Student: The target is the nitrogen fixation protein NifU from Mycoplasmatota: MVTFMHFNHNEAREIIMKHYMFPENKTLDFEEDNIITTYSQTCSDKLELSVKFENNILVQAKFNGHGCSVFLASTDILLNVVKQKSKKEIQELISLYEKFLNNNNELSDEELKAINDLWVFFNVKKHLSRMSCALLSSKTILNEIK

The starting minibinder is: NEVVRKIRKYFEDLLTTFYDPDFSEEEVKELIDLNWSFFREKLKELGLEISEEEGKEIMYEVYVEFKRRNQ

This is the structural model for those sequences.
């Protein structure tokens, strides 16, 4: 039986604000030429994404863009979580993240550990317009590695 | 005023994500208190400053305006 986890709202807000205000993977100057640009269909988010794979491993990931705190923070956190993973591992991780956003209780303790700080978006389903913001970068990366 | 515009933008975006129409006044104050340090640090990074008292007053004004628009 998977133990039900209690998600602290204040801790989640602090982590989201940290990555929104002081992102680790956001850049004004992309080093790579292949920049993927994606726009959200449900809100005004704009993503510019640069990913580099070497031997099937994501070795570099940077982004720019503008949008809401959920979009910007989820992108920065996602890039931290997926760096140094294979395309298959990234696909599996994003699948777990989507499952988590749709039902927080479906993930085991091991699966929750795998999504790392993406747990902070546990409550975005309550605000349906925020689901697409939380998943924009995930869907963009999936399209690139197919 | 640039400082005022920055605080309004940052906190309005936060409220778009975390606003609960059932927040008590104490919960609003707690939300403001928890997030003030992030806003102050960001403003310092941009070379801008404002007192804690004035900054929190602006955040509270943003909350009141946001609540009115979303009723």
């Amino acid at each position: 039986m998977v133990t039900f986890m209690h998600f602290n709202h204040n801790e989640a807000r602090e982590i989201i604000m940290k990555h929104y205000m002081f992102p680790e993977n956001k850049t004004l100057d992309f080093e790579e030429d292949n920049i993927i640009t994606t726009y959200s269909q449900t809100c005004s988010d704009k993503l510019e994404l640069s990913v580099k794979f070497e031997n099937n491993i994501l070795v570099q990931a940077k982004f720019n863009g503008h949008g809401c705190s959920v979009f910007l923070a989820s992108t920065d956190i996602l890039l931290n979580v997926v760096k140094q993973k294979s395309k298959k591992e990234i696909q599996e991780l994003i699948s777990l993240y989507e499952k988590f956003l749709n039902n927080n209780n479906e993930l085991s303790d091991e699966e929750l550990k795998a999504i790392n700080d993406l747990w902070v978006f546990f409550n975005v389903k309550k605000h349906l317009s925020r689901m697409s913001c939380a998943l924009l970068s995930s869907k963009t990366i999936l399209n690139e590695i197919k | 005023n640039e400082v005022v515009r920055k605080i309004r933008k940052y906190f309005e975006d936060l409220l778009t994500t975390f606003y609960d129409p059932d927040f008590s006044e104490e919960e609003v104050k707690e939300l403001i208190d928890l997030n003030w340090s992030f806003f102050r640090e960001k403003l310092k990074e941009l070379g801008l400053e404002i007192s804690e008292e004035e900054g929190k007053e602006i955040m509270y004004e943003v909350y009141v305006e946001f609540k009115r628009r979303n009723q």

Where is the site?

Tutor: It is mostly helical, taking in target Asn10, Arg13, Glu14, Ile16, Met17, Lys18, Tyr20, Met21, Ser69, Val70, Phe121, Asn123, Val124 and Arg130, with Phe22 and His127 in loops. Every structure and change in binding here is predicted, not measured.

Student: Call the best design so far the parent sequence. True or false: Leu14Ile in binder helix 1, together with Phe39Arg in helix 2, would boost affinity.

Tutor: The starting binder cannot be placed reliably, so its contacts are unknown. False; predicted affinity goes down. The mutant cannot be placed either, leaving no contacts to explain why.

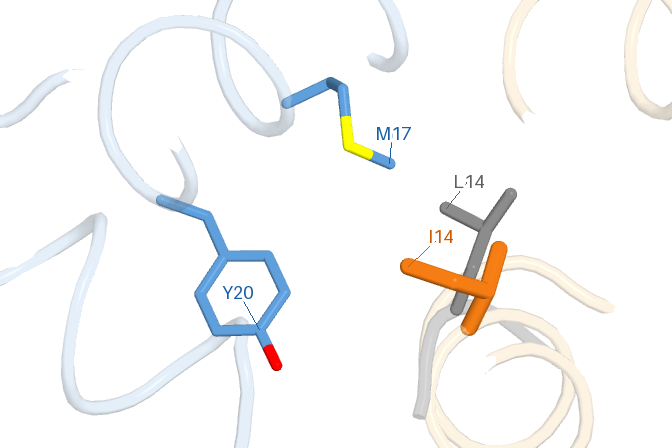
Leu14Ile near target Met17 and Tyr20, with the old side chain gray, the new one orange and target residues blue. These views use one predicted model apiece and draw its polar contacts as dashes; the text goes by what most predictions agree on, which may be fewer bonds.

Student: Does Thr17Val, in helix 1, favour binding or disfavour it?

Tutor: The threonine's contacts are likewise unknown. Neither, the prediction suggests, so the parent sequence stays. The valine only grazes target Ile16, Ser69, Val70 and Arg130, perhaps too lightly to matter.

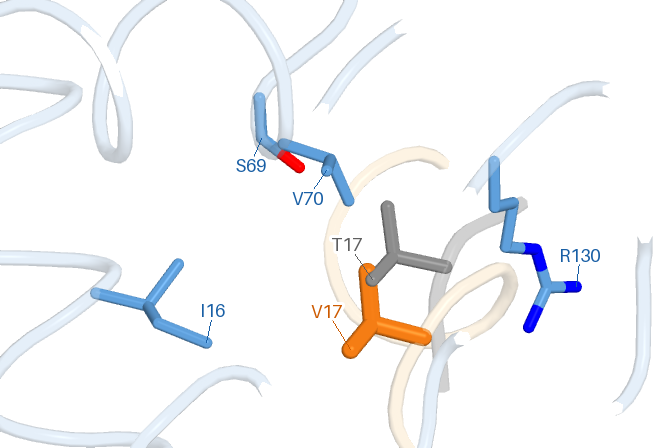
Thr17Val near target Ile16, Ser69, Val70 and Arg130.

Student: Asn35, in helix 2, also has no known partners. Does the Asn35Ala mutant hold on more tightly?

Tutor: Seemingly yes, by a large predicted margin, and it becomes the parent sequence. Ala35 just brushes target Met17, so the benefit may come from removing a larger, polar group beside that greasy side chain. Alanine also suits helices.

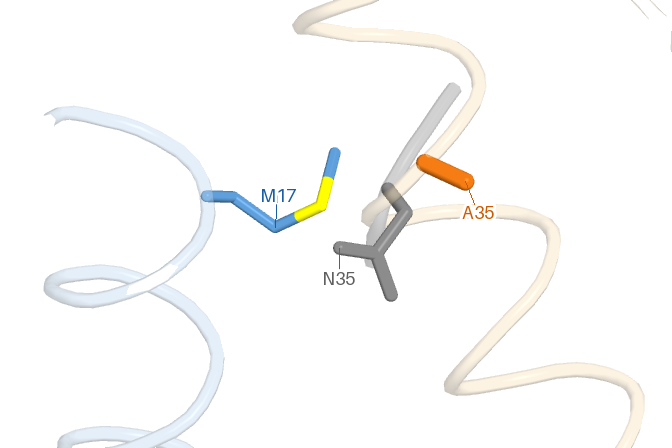
Asn35Ala beside target Met17.

Student: Phe38, in helix 2, rests against target Glu14, Met17, Lys18 and Phe22. Could Phe38Asp weaken the interaction?

Tutor: Yes, it is predicted to weaken it greatly, and the binder no longer has a reliable placement. Aspartate probably leaves that patch uncovered while bringing negative charge near target Glu14.

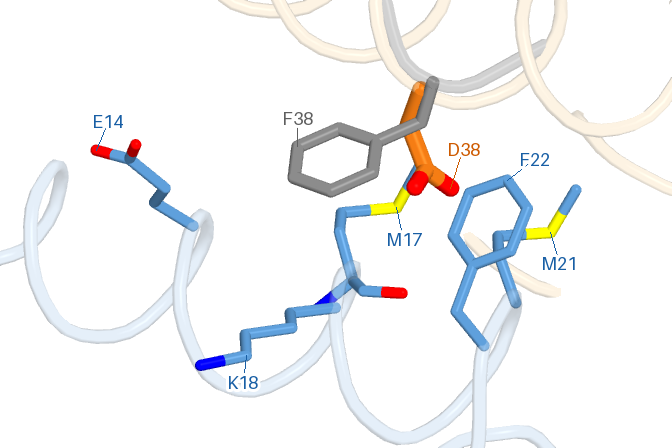
Phe38Asp laid onto the earlier design's pose, with target Glu14, Met17, Lys18, Met21 and Phe22.

Student: Thr16, in helix 1, hydrogen-bonds through its backbone to target Arg130. Is Thr16Asn expected to keep, gain or lose binding?

Tutor: It is expected to keep it, and is not carried forward. The bond persists, presumably because it needs no particular side chain, and binder Asp13 now leans on target Tyr20.

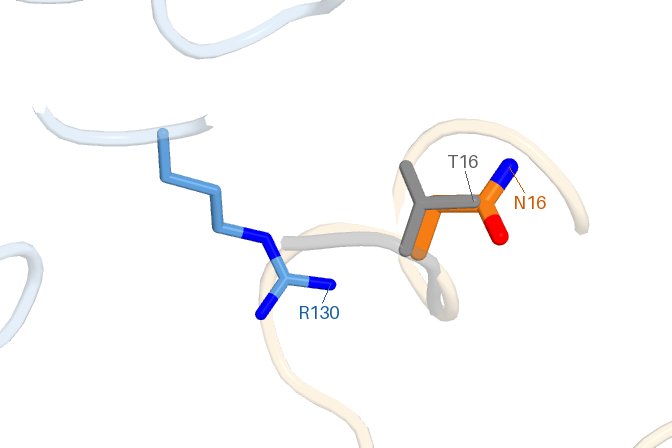
Thr16Asn beside target Arg130.

Student: Tyr19, in a binder loop, has no lasting target contact. True or false: Tyr19Asn would boost affinity.

Tutor: False; predicted affinity stays level. Asn19 skims target Arg130, while binder Asp13, Phe18 and Asp20 gain contacts with target Tyr20, Met17 and Lys126, respectively. Why these bring no benefit is unclear.

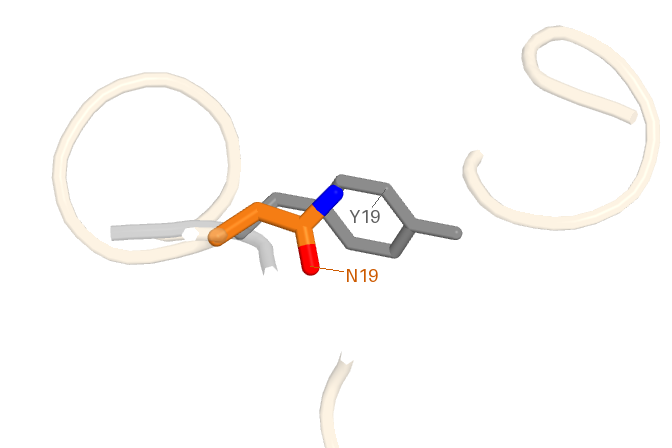
Tyr19Asn, with no target residue close enough to draw.

Student: Does Tyr19Phe, at that same loop position, favour binding or disfavour it?

Tutor: Neither, as modelled, so Tyr19 stays. Phe19 finds no steady partner, though binder Asp13 again meets target Tyr20. The position seems peripheral.

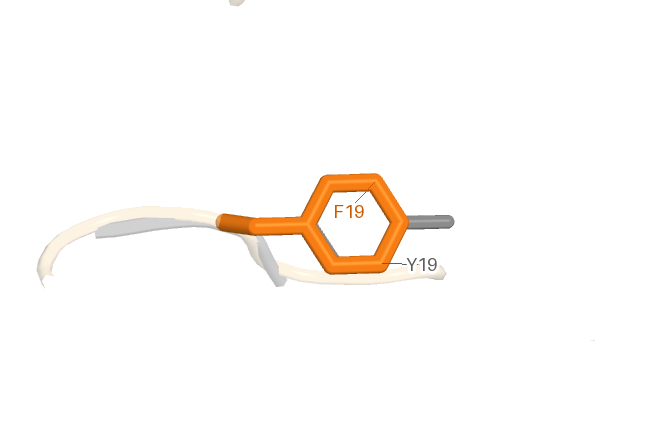
Tyr19Phe, with no target residue near enough to show.

Student: Leu34, in helix 2, lies against target Arg13 and Glu14. Does the Leu34Trp mutant hold on more tightly?

Tutor: Seemingly not; its predicted grip loosens. Trp34 touches target Arg13 and Met17 and hydrogen-bonds to Glu14. Target Tyr20 gains packing from binder Asp13 but loses it from Leu14, and binder Phe38 leaves target Lys18 and Phe22. The bulky ring may displace its neighbours.

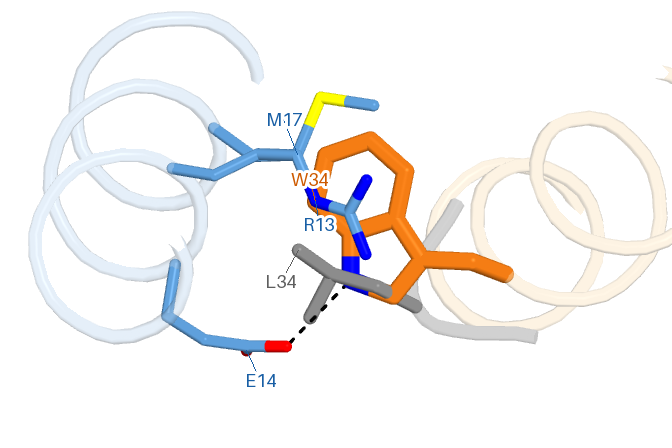
Leu34Trp near target Arg13, Glu14 and Met17.

Student: Phe39, in helix 2, sits on target Met17 and Met21. Could Phe39Arg alone weaken the interaction?

Tutor: Yes, a large loss is predicted. Arg39 scarcely reaches target Met21. Binder Phe18 picks up target Met17, but hydrogen bonds vanish from binder Asp13 to target Tyr20 and from binder Lys42 to the backbone of target Met21. A charge probably suits these methionines poorly.

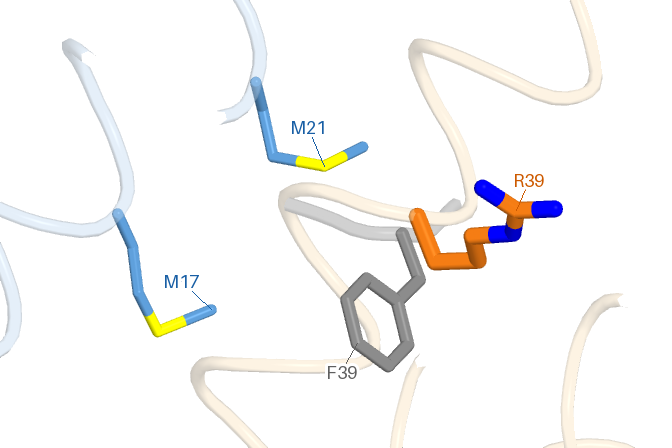
Phe39Arg near target Met17 and Met21.

Student: Tyr10, in helix 1, touches target Met21. Should Tyr10Trp keep, gain or lose binding?

Tutor: It is expected to gain a great deal, and becomes the parent sequence. Trp10 spans target Tyr20 and Met21. Binder Asp13 adds packing against target Tyr20 and a backbone hydrogen bond to target Ser69, while binder Phe18 reaches target Met17. The broader ring may seat the whole helix better.

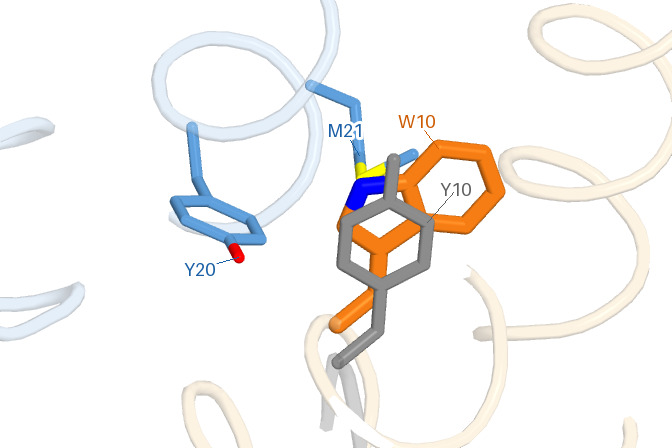
Tyr10Trp beside target Tyr20 and Met21.

Student: Phe18, in helix 1, now covers target Arg13, Ile16 and Met17. True or false: Phe18Val would boost affinity.

Tutor: False; predicted affinity falls sharply. Val18 retains only target Arg13, probably being too short for the rest. Binder Phe23 and Phe39 gain contacts, but binder Leu14 loses target Tyr20, and binder Leu34 and Ala35 lose target Met17.

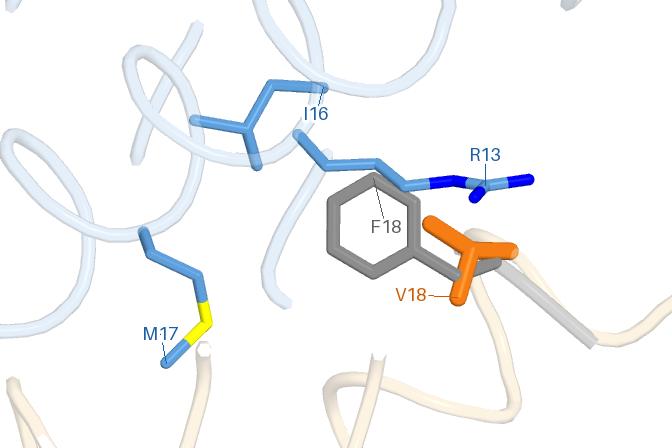
Phe18Val near target Arg13, Ile16 and Met17.

Student: In this parent sequence, Leu34 contacts target Arg13, Glu14 and Met17. Does Leu34Trp favour binding here or disfavour it?

Tutor: It strongly disfavours it, as modelled. Trp34 keeps those partners and hydrogen-bonds to target Glu14, but binder Phe18 and Ala35 lose target Met17, and binder Asp13 loses its bond to target Ser69. Crowding again seems plausible.

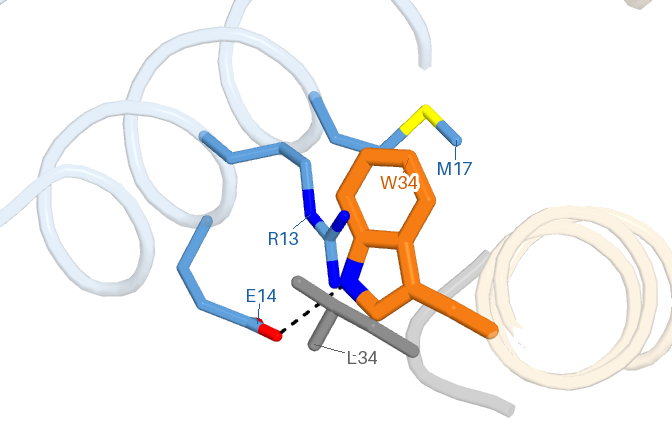
Leu34Trp with target Arg13, Glu14 and Met17.

Student: Trp10 lies on target Tyr20 and Met21, and Leu14 on target Met17 and Tyr20. Does a mutant with both Trp10Leu and Leu14Trp hold on more tightly?

Tutor: Seemingly not; its computed grip loosens greatly. Leu10 keeps only target Met21 and Trp14 only target Met17, so neither covers target Tyr20. The bond to target Ser69 also goes, and binder Leu34 and Ala35 leave target Met17. The ring's location may matter, though neither mutation can be blamed alone.

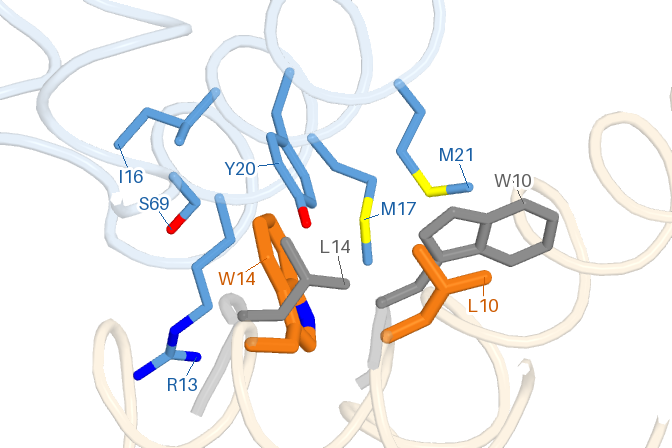
Leu14Trp and Trp10Leu among target Arg13, Ile16, Met17, Tyr20, Met21 and Ser69.

Student: Could Leu34Lys, replacing the leucine against target Arg13, Glu14 and Met17, weaken the interaction?

Tutor: Unlikely; predicted binding stays similar, and Leu34 is retained. Lys34 lies along target Glu14 and Met17 and forms a salt bridge with that glutamate, perhaps offsetting the lost contact with target Arg13.

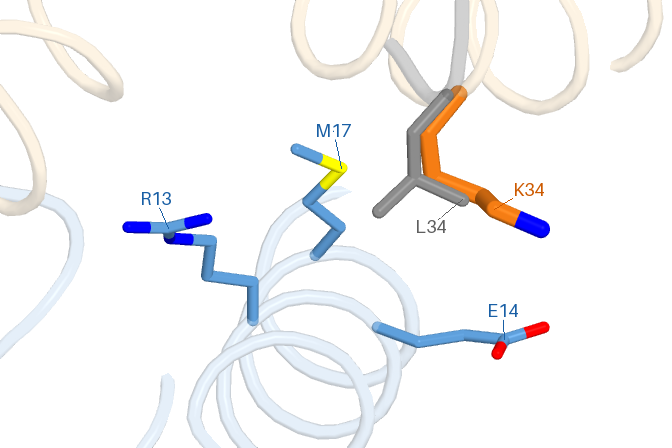
Leu34Lys near target Arg13, Glu14 and Met17.

Student: Phe38 nestles among target Glu14, Met17, Lys18, Met21 and Phe22. Would Phe38Tyr keep, gain or lose binding?

Tutor: It is expected to lose binding. Tyr38 trades packing against target Glu14 for a hydrogen bond to its backbone, keeping the other partners. Burying the hydroxyl may cost more than that bond returns.

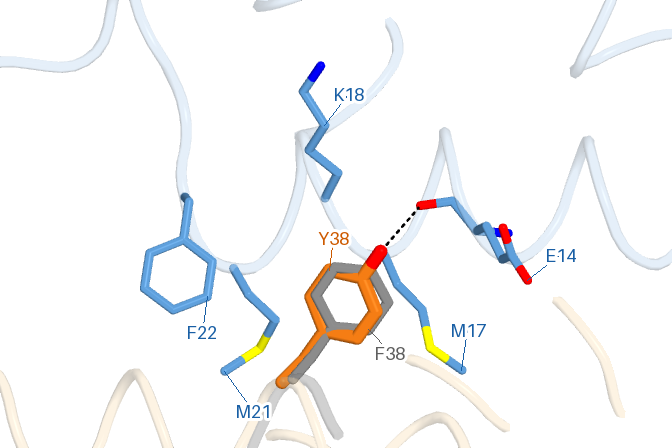
Phe38Tyr among target Glu14, Met17, Lys18, Met21 and Phe22.

Student: Thr16 and Thr17 both make backbone hydrogen bonds to target Arg130, and Thr17 also hydrogen-bonds to target Ser69 and touches target Val70. True or false: Thr16Glu with Thr17Tyr would boost affinity.

Tutor: True, predicted affinity goes up, and both are carried forward. Glu16 forms a salt bridge with target Arg130. Tyr17 fits against target Ile16, Val70, Val124 and His127 and hydrogen-bonds to the backbone of Val124. Charge pairing and fuller packing could each help, but their shares cannot be separated.

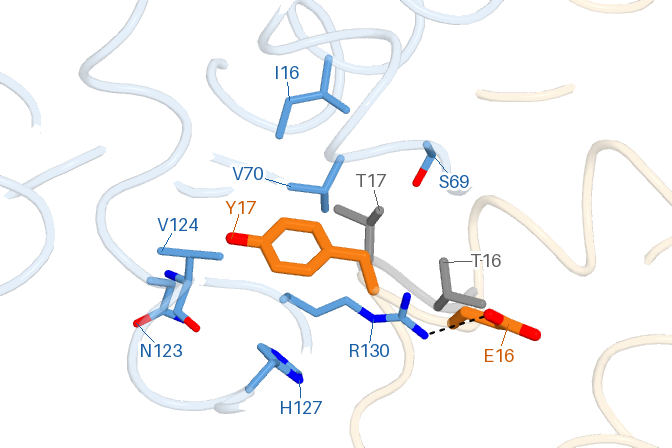
Thr17Tyr and Thr16Glu among target Ile16, Ser69, Val70, Asn123, Val124, His127 and Arg130.

Student: Which design is best overall?

Tutor: The one carrying Tyr10Trp, Thr16Glu, Thr17Tyr and Asn35Ala, predicted to bind far better than the start, with a confidently modelled interface: NEVVRKIRKWFEDLLEYFYDPDFSEEEVKELIDLAWSFFREKLKELGLEISEEEGKEIMYEVYVEFKRRNQ

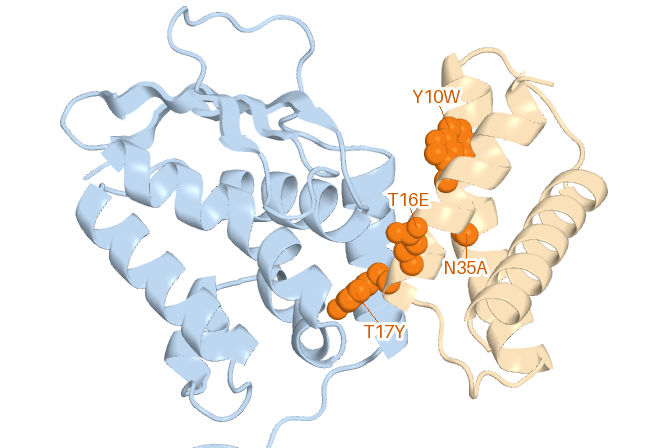
The final complex, with the target pale blue, the binder pale orange and side chains that differ from the start as orange spheres.

Student: What does this target want from a binder?

Tutor: The predictions favour hydrophobic cover over target Ile16, Met17, Tyr20, Met21 and Phe22. On the binder, that means tryptophan at 10 and phenylalanines at 18, 38 and 39, with leucines at 14 and 31 alongside and a small alanine at 35. They also favour binder Glu16 and Tyr17 as a pair, facing target Arg130 and the patch around target Val124. Binder position 34 accepts leucine or lysine, and 19 tolerates both replacements tried.

They argue against charge at 38 or 39, a hydroxyl on the ring at 38, a short side chain at 18, tryptophan at 34, and moving the tryptophan from 10 to 14. An added hydrogen bond seems a poor trade when it disturbs the surrounding packing.